Scientist: The target is an MPN domain-containing protein from Bacteria: MGLKKEHFLVIQLNTKNHILKVETVSIGSLNASIVHPREVFKDAVKNSAASIILGYNHTSGDPHPSREDCQVTERIVKGGILLGIDVIDHVIIGKGNYFSFKEEGMI
The binder we start from is a nanobody: QVQLVESGGGLVQAGDSLRLSCAASGRTSDLFYMGWFRQAPGKERERVASINTMSGRTDYADSVKGRFTISRDNAKRTLYLQMNTLKPEDTAVYYCAARDWDFDDYWGQGTQVTVSS

Folding the sequences together gives this model.
Amino acid sequence: MGLKKEHFLVIQLNTKNHILKVETVSIGSLNASIVHPREVFKDAVKNSAASIILGYNHTSGDPHPSREDCQVTERIVKGGILLGIDVIDHVIIGKGNYFSFKEEGMI
Amino acid sequence: QVQLVESGGGLVQAGDSLRLSCAASGRTSDLFYMGWFRQAPGKERERVASINTMSGRTDYADSVKGRFTISRDNAKRTLYLQMNTLKPEDTAVYYCAARDWDFDDYWGQGTQVTVSS
């Protein structure tokens, strides 16, 4: 069992896909009112990120996204479209496995 | 649970245009994928065009690129396929498909498109 609490991370990338910053946006259960596009994109806009990757761990060990995970992801993706900061992927980490929204065609 | 109903198929001449519609009902807010597939007699069903409803990204089979356009009207919960410059090879039953966040697939009953030379 990895982390004891769920962490929502934002990896900011430049136009060459080099990492500018890794930011923890939330610790604890994922919630649409806590993980808001405003908070996700705040520093990405400041740092002139070209794109971001979202990272999230499920303390259950099952990386399959919940309905709330999908709702939060959709909101963030649409926010990125408006801001011109592409959401390349959202990767959910479980125990020894992962779920990638991009690999599954959800993004 | 999502229901999909296609319409707009028919018999046309090569070179004509046709517009297919797919009316979606039920819990459509949870869909991340919608698309058009087709199946000609004796062939496997193939993807024609798709749209990702989270990102808006579209994708097309090589055989229809430049001729077909997928679009969506969210207010009417309707998916469209505009088919221009139709060829006899486009003759098939066309199906509307969708996938929700639980990866459940939904299919319509299909609409026949026949393109005569």
């Amino acid at each position: 069992m990895g982390l004891k609490k769920e962490h929502f991370l934002v990896i900011q990338l430049n136009t060459k896909n080099h990492i500018l910053k890794v930011e923890t946006v939330s610790i604890g259960s994922l919630n649409a009112s806590i993980v808001h596009p405003r908070e996700v994109f705040k520093d990405a806009v400041k740092n002139s990120a070209a794109s971001i990757i979202l990272g999230y761990n499920h303390t259950s060990g099952d990386p399959h996204p919940s309905r709330e995970d999908c709702q939060v992801t959709e909101r963030i993706v649409k926010g990125g479209i408006l801001l011109g900061i592409d959401v390349i992927d959202h990767v959910i980490i479980g125990k020894g496995n992962y779920f990638s929204f991009k690999e599954e065609g959800m993004i | 649970q999502v229901q999909l109903v296609e319409s707009g198929g028919g018999l046309v001449q090569a070179g004509d245009s046709l517009r297919l519609s797919c009316a979606a009902s039920g819990r459509t807010s949870d869909l991340f994928y919608m698309g058009w597939f087709r199946q000609a007699p004796g062939k496997e069903r193939e993807r024609v065009a798709s749209i990702n409803t989270m990102s808006g990204r579209t994708d097309y089979a090589d055989s229809v690129k430049g001729r077909f356009t997928i679009s969506r009207d969210n207010a009417k919960r309707t998916l469209y396929l505009q088919m221009n410059t139709l060829k006899p090879e486009d003759t098939a039953v066309y199906y509307c498909a969708a996938r929700d966040w639980d990866f459940d697939d939904y299919w319509g009953q299909g609409t026949q498109v026949t393109v005569s030379s």
Which part of the target does it sit on?

Colleague: Two neighbouring pieces: helical residues running from Arg67 to Ile81, and the chain's last stretch, Phe99 to Ile107. Arg67, Gln71 and Glu74 offer charge and polarity, while Cys70, Phe99, Met106 and Ile107 are greasier. In the binder, numbered straight along the chain, Asp30 pairs with target Arg67, Asn52 and Met54 lie over the end stretch, and Trp101 and Phe103 supply aromatic bulk. Structures and changes in binding alike are computed here, not measured. The parent is the best design so far, and a swap joins it only if predicted better.

Scientist: Start with Ser55Gly plus Phe103Tyr. Ser55 grazes target Val77, Ile81 and Ile107; Phe103 lies against Phe99, Glu104 and Met106. Is this variant predicted to be the better binder?

Colleague: No, predicted far worse. The model finds no docking position it trusts, so there are no new contacts to read. Tyrosine's hydroxyl may suit this greasy spot poorly, but the two swaps can't be separated.

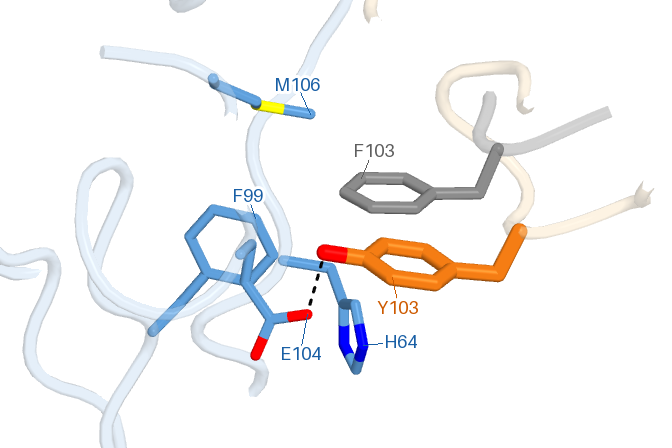
Phe103Tyr near target His64, Phe99, Glu104 and Met106, with the old side chain gray, the new one orange and the target blue. The close-ups each come from a single predicted structure, whose polar contacts are dashed; the text follows the consensus of the predictions, so the two can differ.

Scientist: Now Asp30Thr with Phe103Tyr, again from the starting parent. Asp30 holds the salt bridge to target Arg67. Would the complex be more or less stable?

Colleague: Much less stable, by prediction, and again without a trustworthy pose. Threonine has no charge to offer Arg67, which probably hurts, though Phe103Tyr may contribute too.

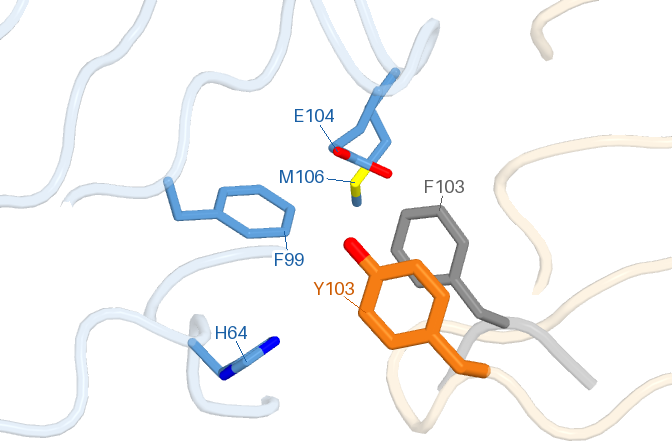
Phe103Tyr, in the variant that also carries Asp30Thr, near target His64, Phe99, Glu104 and Met106.

Scientist: Next, Asn52Arg plus Trp101Phe. Asn52 hydrogen-bonds to the backbone of target Gly105 and Met106 and touches Ile107; Trp101 covers Arg67, Cys70, Gln71 and Met106. What happens to binding?

Colleague: It probably improves, so both swaps enter the parent. Arg52 keeps a hydrogen bond to the Gly105 backbone, Phe101 still covers Cys70, Gln71 and Met106, and Asp30 gains a hydrogen bond to Gln71. Perhaps the smaller ring fits with less crowding, but the pair shares the credit.

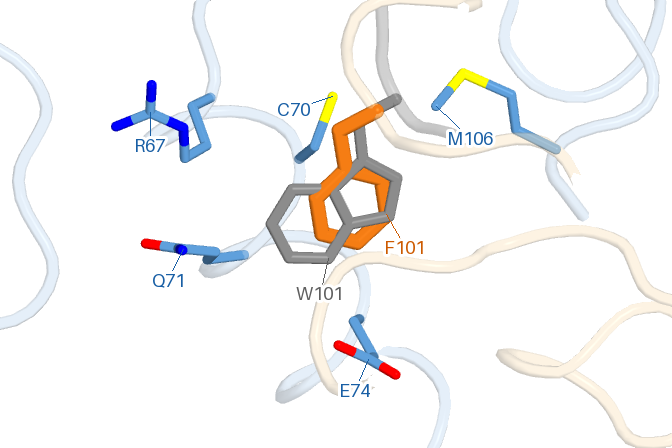
Trp101Phe near target Arg67, Cys70, Gln71, Glu74 and Met106.

Scientist: On that parent, Phe32Arg with Met54Phe. Phe32 rests on target Gly105 and Met106, Met54 on Glu74 and Met106. Is the variant predicted to be the better binder?

Colleague: No, predicted far worse, with no reliable pose. Arginine puts a charge where a greasy ring had met Met106, a likely problem. What Met54Phe does by itself stays unknown.

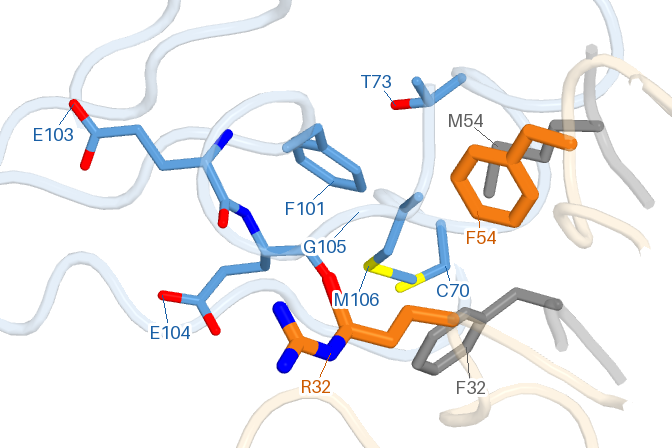
Met54Phe and Phe32Arg near target Cys70, Thr73, Phe101, Glu103, Glu104, Gly105 and Met106.

Scientist: A single swap, then: Phe101Leu. Phe101 touches target Cys70, Gln71 and Met106. More stable or less?

Colleague: Less stable, the model expects. Leu101 reaches only Cys70, and Asp30 loses its hydrogen bond to Gln71, though Met54 picks up Cys70. Leucine is greasy but lacks the flat ring, which probably explains the narrower contact.

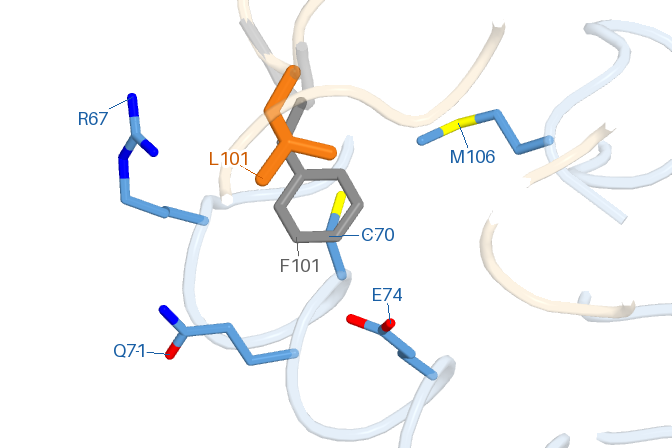
Phe101Leu near target Arg67, Cys70, Gln71, Glu74 and Met106.

Scientist: What happens to binding with Phe101Val and Arg57Met together? Arg57 only grazes target Ile107.

Colleague: Binding probably deteriorates, and by a lot. Val101 touches Cys70 and Met106 but not Gln71, Asp30 again loses its bond to Gln71, and Met57 finds no steady contact. Valine is likely too small to fill the ring's place, though Arg57Met could add to the loss.

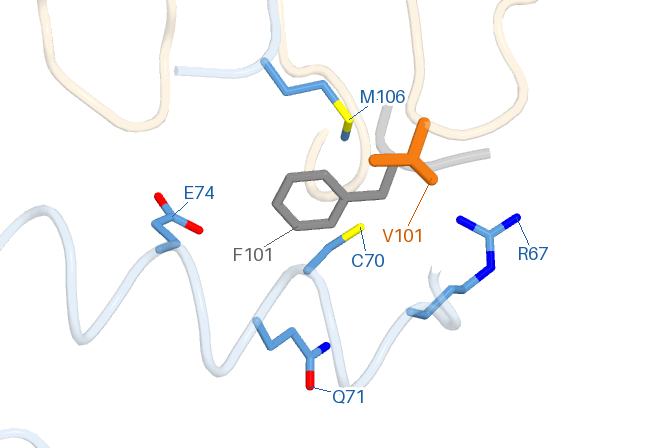
Phe101Val near target Arg67, Cys70, Gln71, Glu74 and Met106.

Scientist: Methionine is longer. Is Phe101Met with Arg57Leu predicted to be the better binder, given the same old contacts?

Colleague: No, predicted worse. Met101 keeps only Cys70, Leu57 has no steady contact, and the Asp30 bond to Gln71 is gone. A flexible chain seems a poor stand-in for a ring, with the caveat that position 57 changed as well.

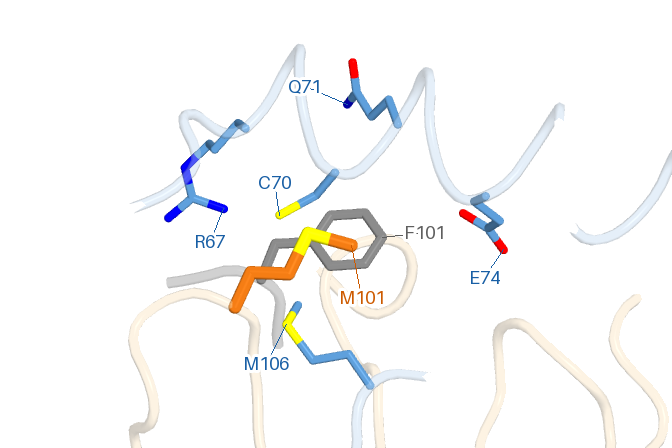
Phe101Met near target Arg67, Cys70, Gln71, Glu74 and Met106.

Scientist: Then keep a ring: Phe101Tyr, along with Arg27Ala. Arg27 sits near target Arg67, positive beside positive. More or less stable?

Colleague: About equally stable in the model, so the parent stands. Tyr101 holds Cys70 and Met106 and adds a hydrogen bond to Glu74, but drops Gln71; Ala27 touches nothing steadily. The gain and loss may roughly cancel, though the pair can't be split.

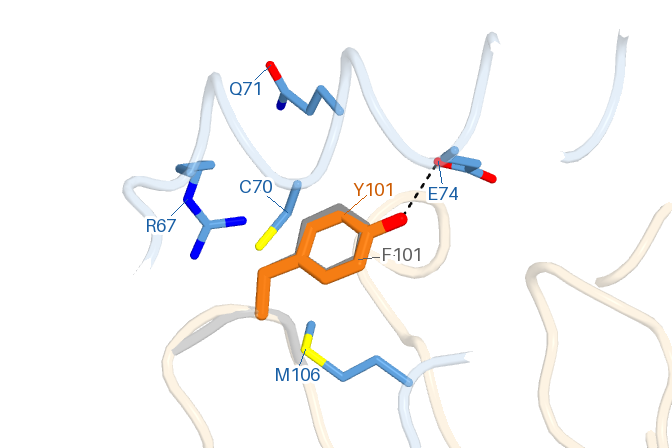
Phe101Tyr near target Arg67, Cys70, Gln71, Glu74 and Met106.

Scientist: Phe32Met alone. Phe32 rests on target Gly105 and Met106. What happens to binding?

Colleague: It probably stays level, and the parent is kept. Met32 still touches Met106 but not Gly105. Asp30 now meets Gln71, yet also comes near Glu74, negative beside negative. Another greasy side chain apparently serves about as well here.

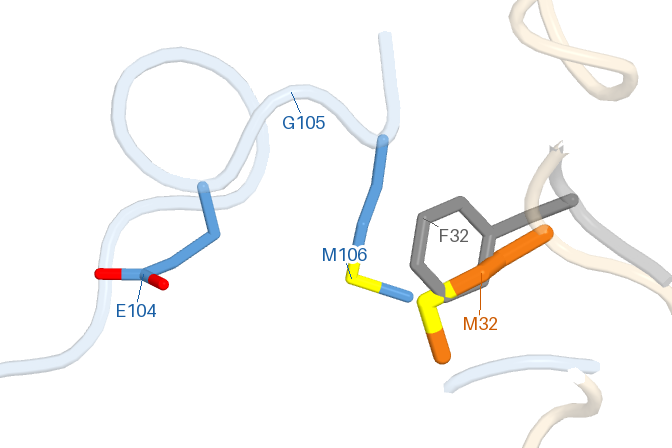
Phe32Met near target Glu104, Gly105 and Met106.

Scientist: Ser55Thr, also alone. Ser55 grazes target Val77, Ile81 and Ile107. Is it predicted to be the better binder?

Colleague: Yes, predicted better, and Thr55 joins the parent. It settles against Ile107, and Arg52 moves its hydrogen bond from the Gly105 backbone to that of Ile107. Threonine's extra methyl group is the likely source of the firmer greasy contact.

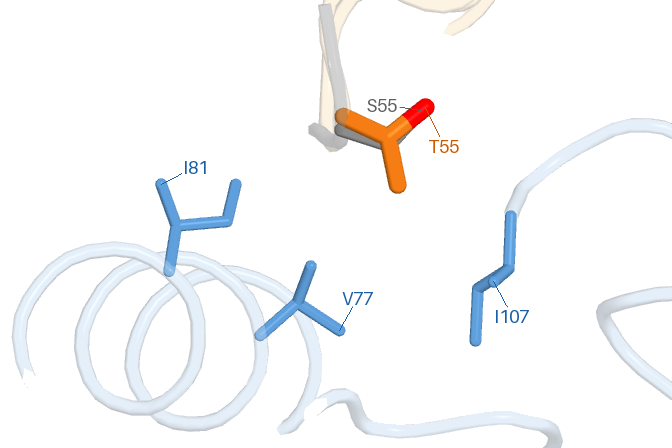
Ser55Thr near target Val77, Ile81 and Ile107.

Scientist: On the new parent, Phe103Ile with Arg27Gly. Phe103 now touches target His64, Phe99 and Met106, and Arg27 is still near Arg67. More stable or less?

Colleague: Less stable, by prediction. Ile103 trades Phe99 for Pro65, and Gly27 has no steady contact. Elsewhere Thr28 gains a hydrogen bond to Arg67, but Met54 loses Met106 and Thr55 loses Ile107. Losing the aromatic ring beside Phe99 may matter, but Arg27Gly is tied up in the result.

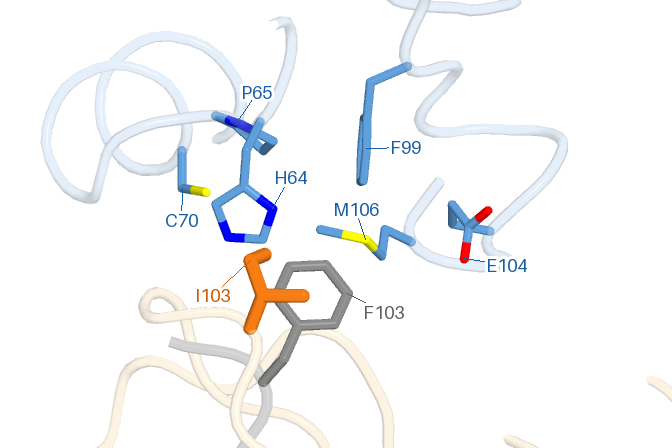
Phe103Ile near target His64, Pro65, Cys70, Phe99, Glu104 and Met106.

Scientist: What does binding do with Phe101Asp and Ser29His? Phe101 now covers target Arg67, Cys70, Gln71 and Met106; Ser29 barely reaches Glu74.

Colleague: It probably deteriorates badly, with no pose to trust. A small, charged side chain can't replace a greasy ring over Cys70 and Met106, which is the likelier trouble, though Ser29His isn't cleared.

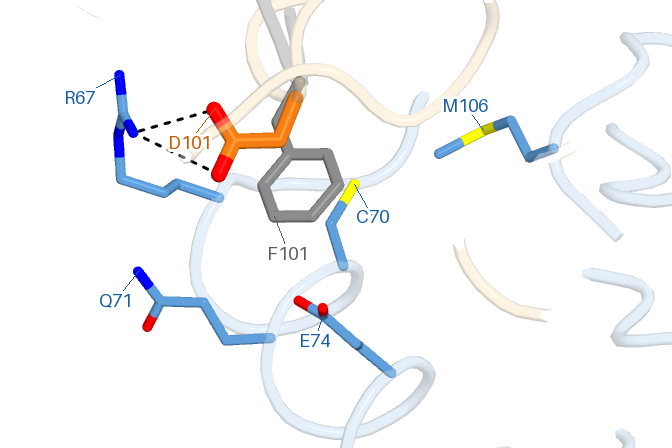
Phe101Asp near target Arg67, Cys70, Gln71, Glu74 and Met106.

Scientist: Suppose both rings of that loop shrink: Phe101Ile and Phe103Ala, with Phe103 starting on target His64, Phe99 and Met106. Is that the better binder?

Colleague: No, predicted far worse, and the pose is lost. Much aromatic surface disappears at once, probably too much, but the shares of the two swaps are unknown.

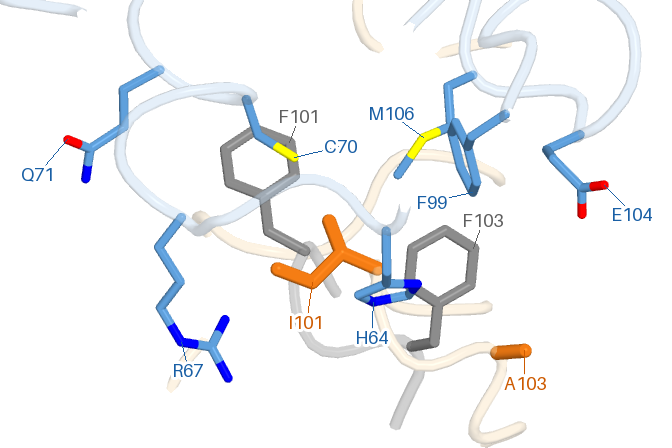
Phe101Ile and Phe103Ala near target His64, Arg67, Cys70, Gln71, Phe99, Glu104 and Met106.

Scientist: Asp102Glu keeps the charge. It comes with Ser29Val. Asp102 forms a salt bridge with target Arg67, and Ser29 grazes Glu74. More or less stable?

Colleague: Less stable, the model expects. Glu102 only grazes Arg67 and the salt bridge goes; Val29 still just grazes Glu74. The longer acid probably places its charge less well, with Ser29Val a possible contributor.

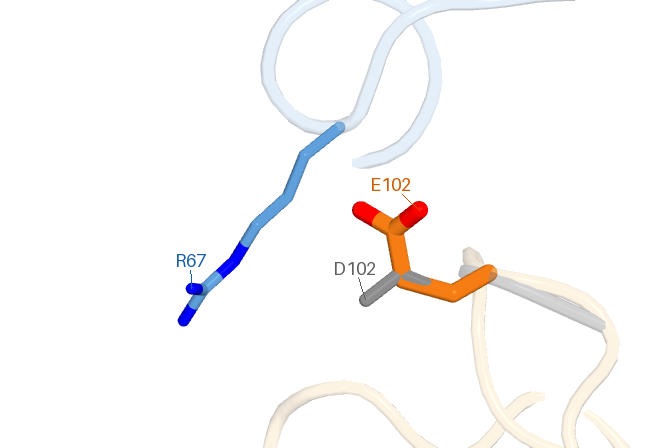
Asp102Glu near target Arg67.

Scientist: Phe101Leu returns, now with Phe32Tyr. Phe32 sits on target Gly105 and Met106, Phe101 on Arg67, Cys70, Gln71 and Met106. What happens to binding?

Colleague: It probably deteriorates sharply, with no dependable pose. Leucine at 101 was already predicted worse alone on the earlier parent, so lost ring contact is a fair suspicion; Phe32Tyr's share is unclear.

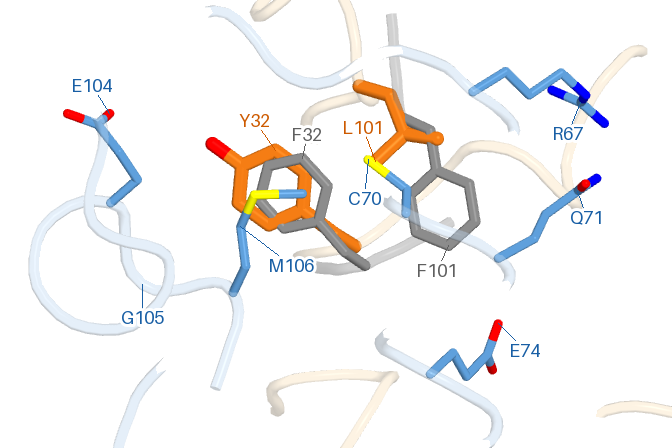
Phe101Leu and Phe32Tyr near target Arg67, Cys70, Gln71, Glu74, Glu104, Gly105 and Met106.

Scientist: And Phe101Trp, restoring the original residue by itself? Is that variant predicted to be the better binder?

Colleague: No, predicted worse. Trp101 touches the same four residues, Arg67, Cys70, Gln71 and Met106, but Asp30 loses its contact with Arg67 and its hydrogen bond to Gln71. The bulkier ring system may crowd its neighbours.

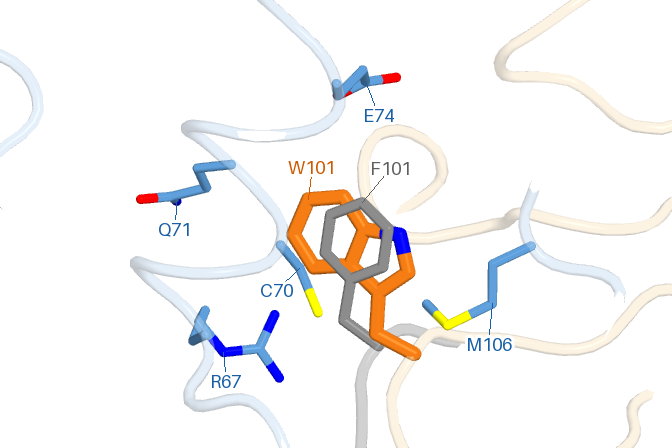
Phe101Trp near target Arg67, Cys70, Gln71, Glu74 and Met106.

Scientist: Arg27Asp with Asp105Gln. Arg27 is near target Arg67, and Asp105 has no steady contact. More stable or less?

Colleague: More stable, by prediction, so both swaps enter the parent. Asp27 grazes Arg67, Asp30 lies against Gln71, and Phe103 adds Pro65, while Phe101 gives up Met106. Replacing a positive charge near Arg67 with a negative one is a plausible reason; Gln105 still touches nothing steadily, but its effect isn't isolated.

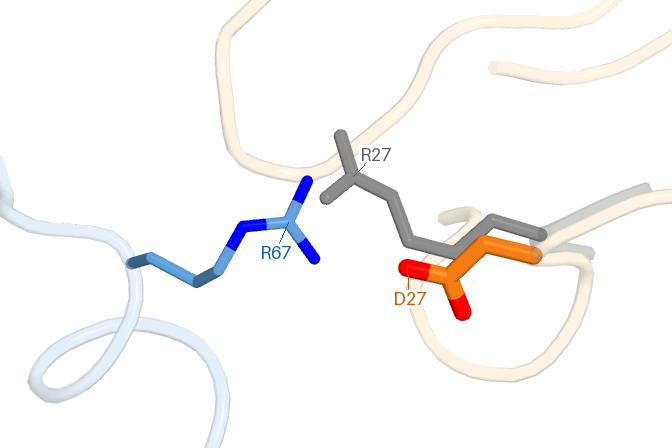
Arg27Asp near target Arg67.

Scientist: Now remove two acids: Asp30Thr and Asp102Val. Both form salt bridges with target Arg67, and Asp30 also hydrogen-bonds to Gln71. What happens to binding?

Colleague: It probably deteriorates greatly. Thr30 only grazes Arg67, Val102 has no steady contact, and Phe101 loses both Arg67 and Gln71. Arg67 is left without either charge partner, the likely cause, though neither swap is tested alone.

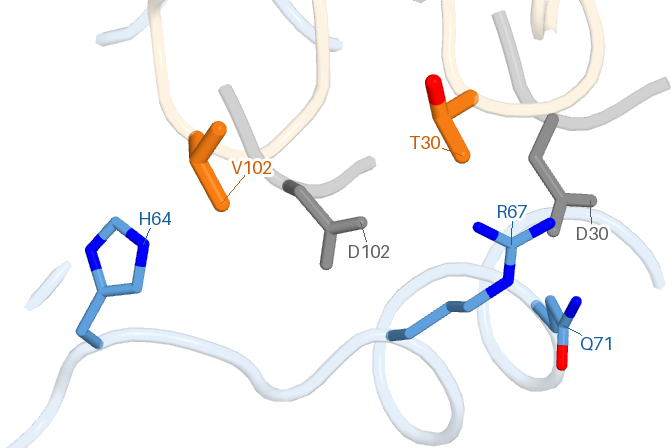
Asp30Thr and Asp102Val near target His64, Arg67 and Gln71.

Scientist: Phe32Tyr with Met54Ile. Phe32 touches target Met106; Met54 touches Glu74 and Met106. Is it predicted to be the better binder?

Colleague: No, predicted worse. Tyr32 stays on Met106, while Ile54 keeps Glu74, gains Val77 and Ile107, and loses Met106. The contacts don't clearly explain the drop, and the swaps are unseparated.

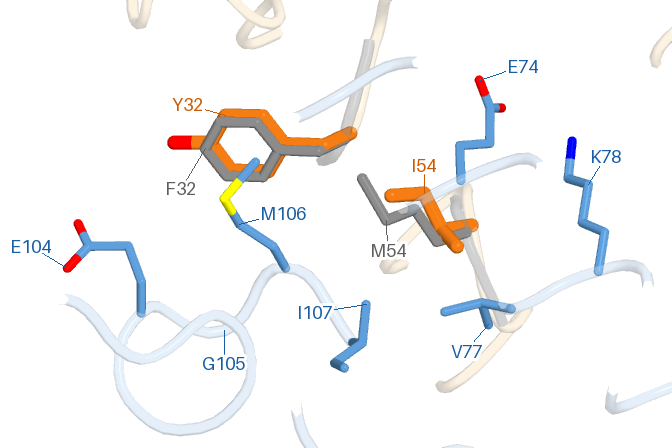
Met54Ile and Phe32Tyr near target Glu74, Val77, Lys78, Glu104, Gly105, Met106 and Ile107.

Scientist: So which design ends up best?

Colleague: The parent carrying Arg27Asp, Asn52Arg, Ser55Thr, Trp101Phe and Asp105Gln, predicted far better than the start: QVQLVESGGGLVQAGDSLRLSCAASGDTSDLFYMGWFRQAPGKERERVASIRTMTGRTDYADSVKGRFTISRDNAKRTLYLQMNTLKPEDTAVYYCAARDFDFDQYWGQGTQVTVSS

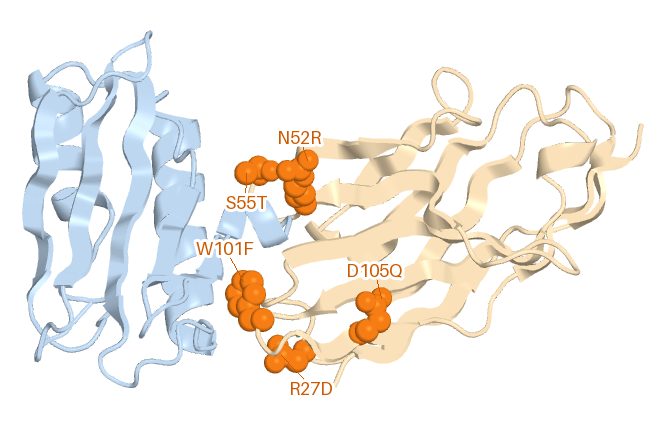
The whole final complex, target pale blue and binder pale orange, with the side chains that differ from the start as orange spheres.

Scientist: What does this target want from a binder, then?

Colleague: The predictions favor acids facing Arg67: aspartate at 30 and 102, with glutamate at 102 looking weaker. Aspartate at 27 also appears in a better variant, so avoid positive charge there. Over Cys70 and Gln71, position 101 favors phenylalanine. Tyrosine may be tolerated, tryptophan and leucine are each predicted worse alone, and the other small, flexible or charged replacements fared badly in company.

Position 103 seems to want phenylalanine against Phe99 and Met106; tyrosine, isoleucine and alanine all sit in poorer variants, though never alone. Position 32 accepts phenylalanine or methionine on Met106, while arginine looks risky and tyrosine doubtful. Methionine at 54 is the safe choice, its replacements being untested alone. Threonine at 55 is favored against Ile107, and arginine at 52 can hydrogen-bond to the end stretch's backbone, though its benefit came together with Trp101Phe.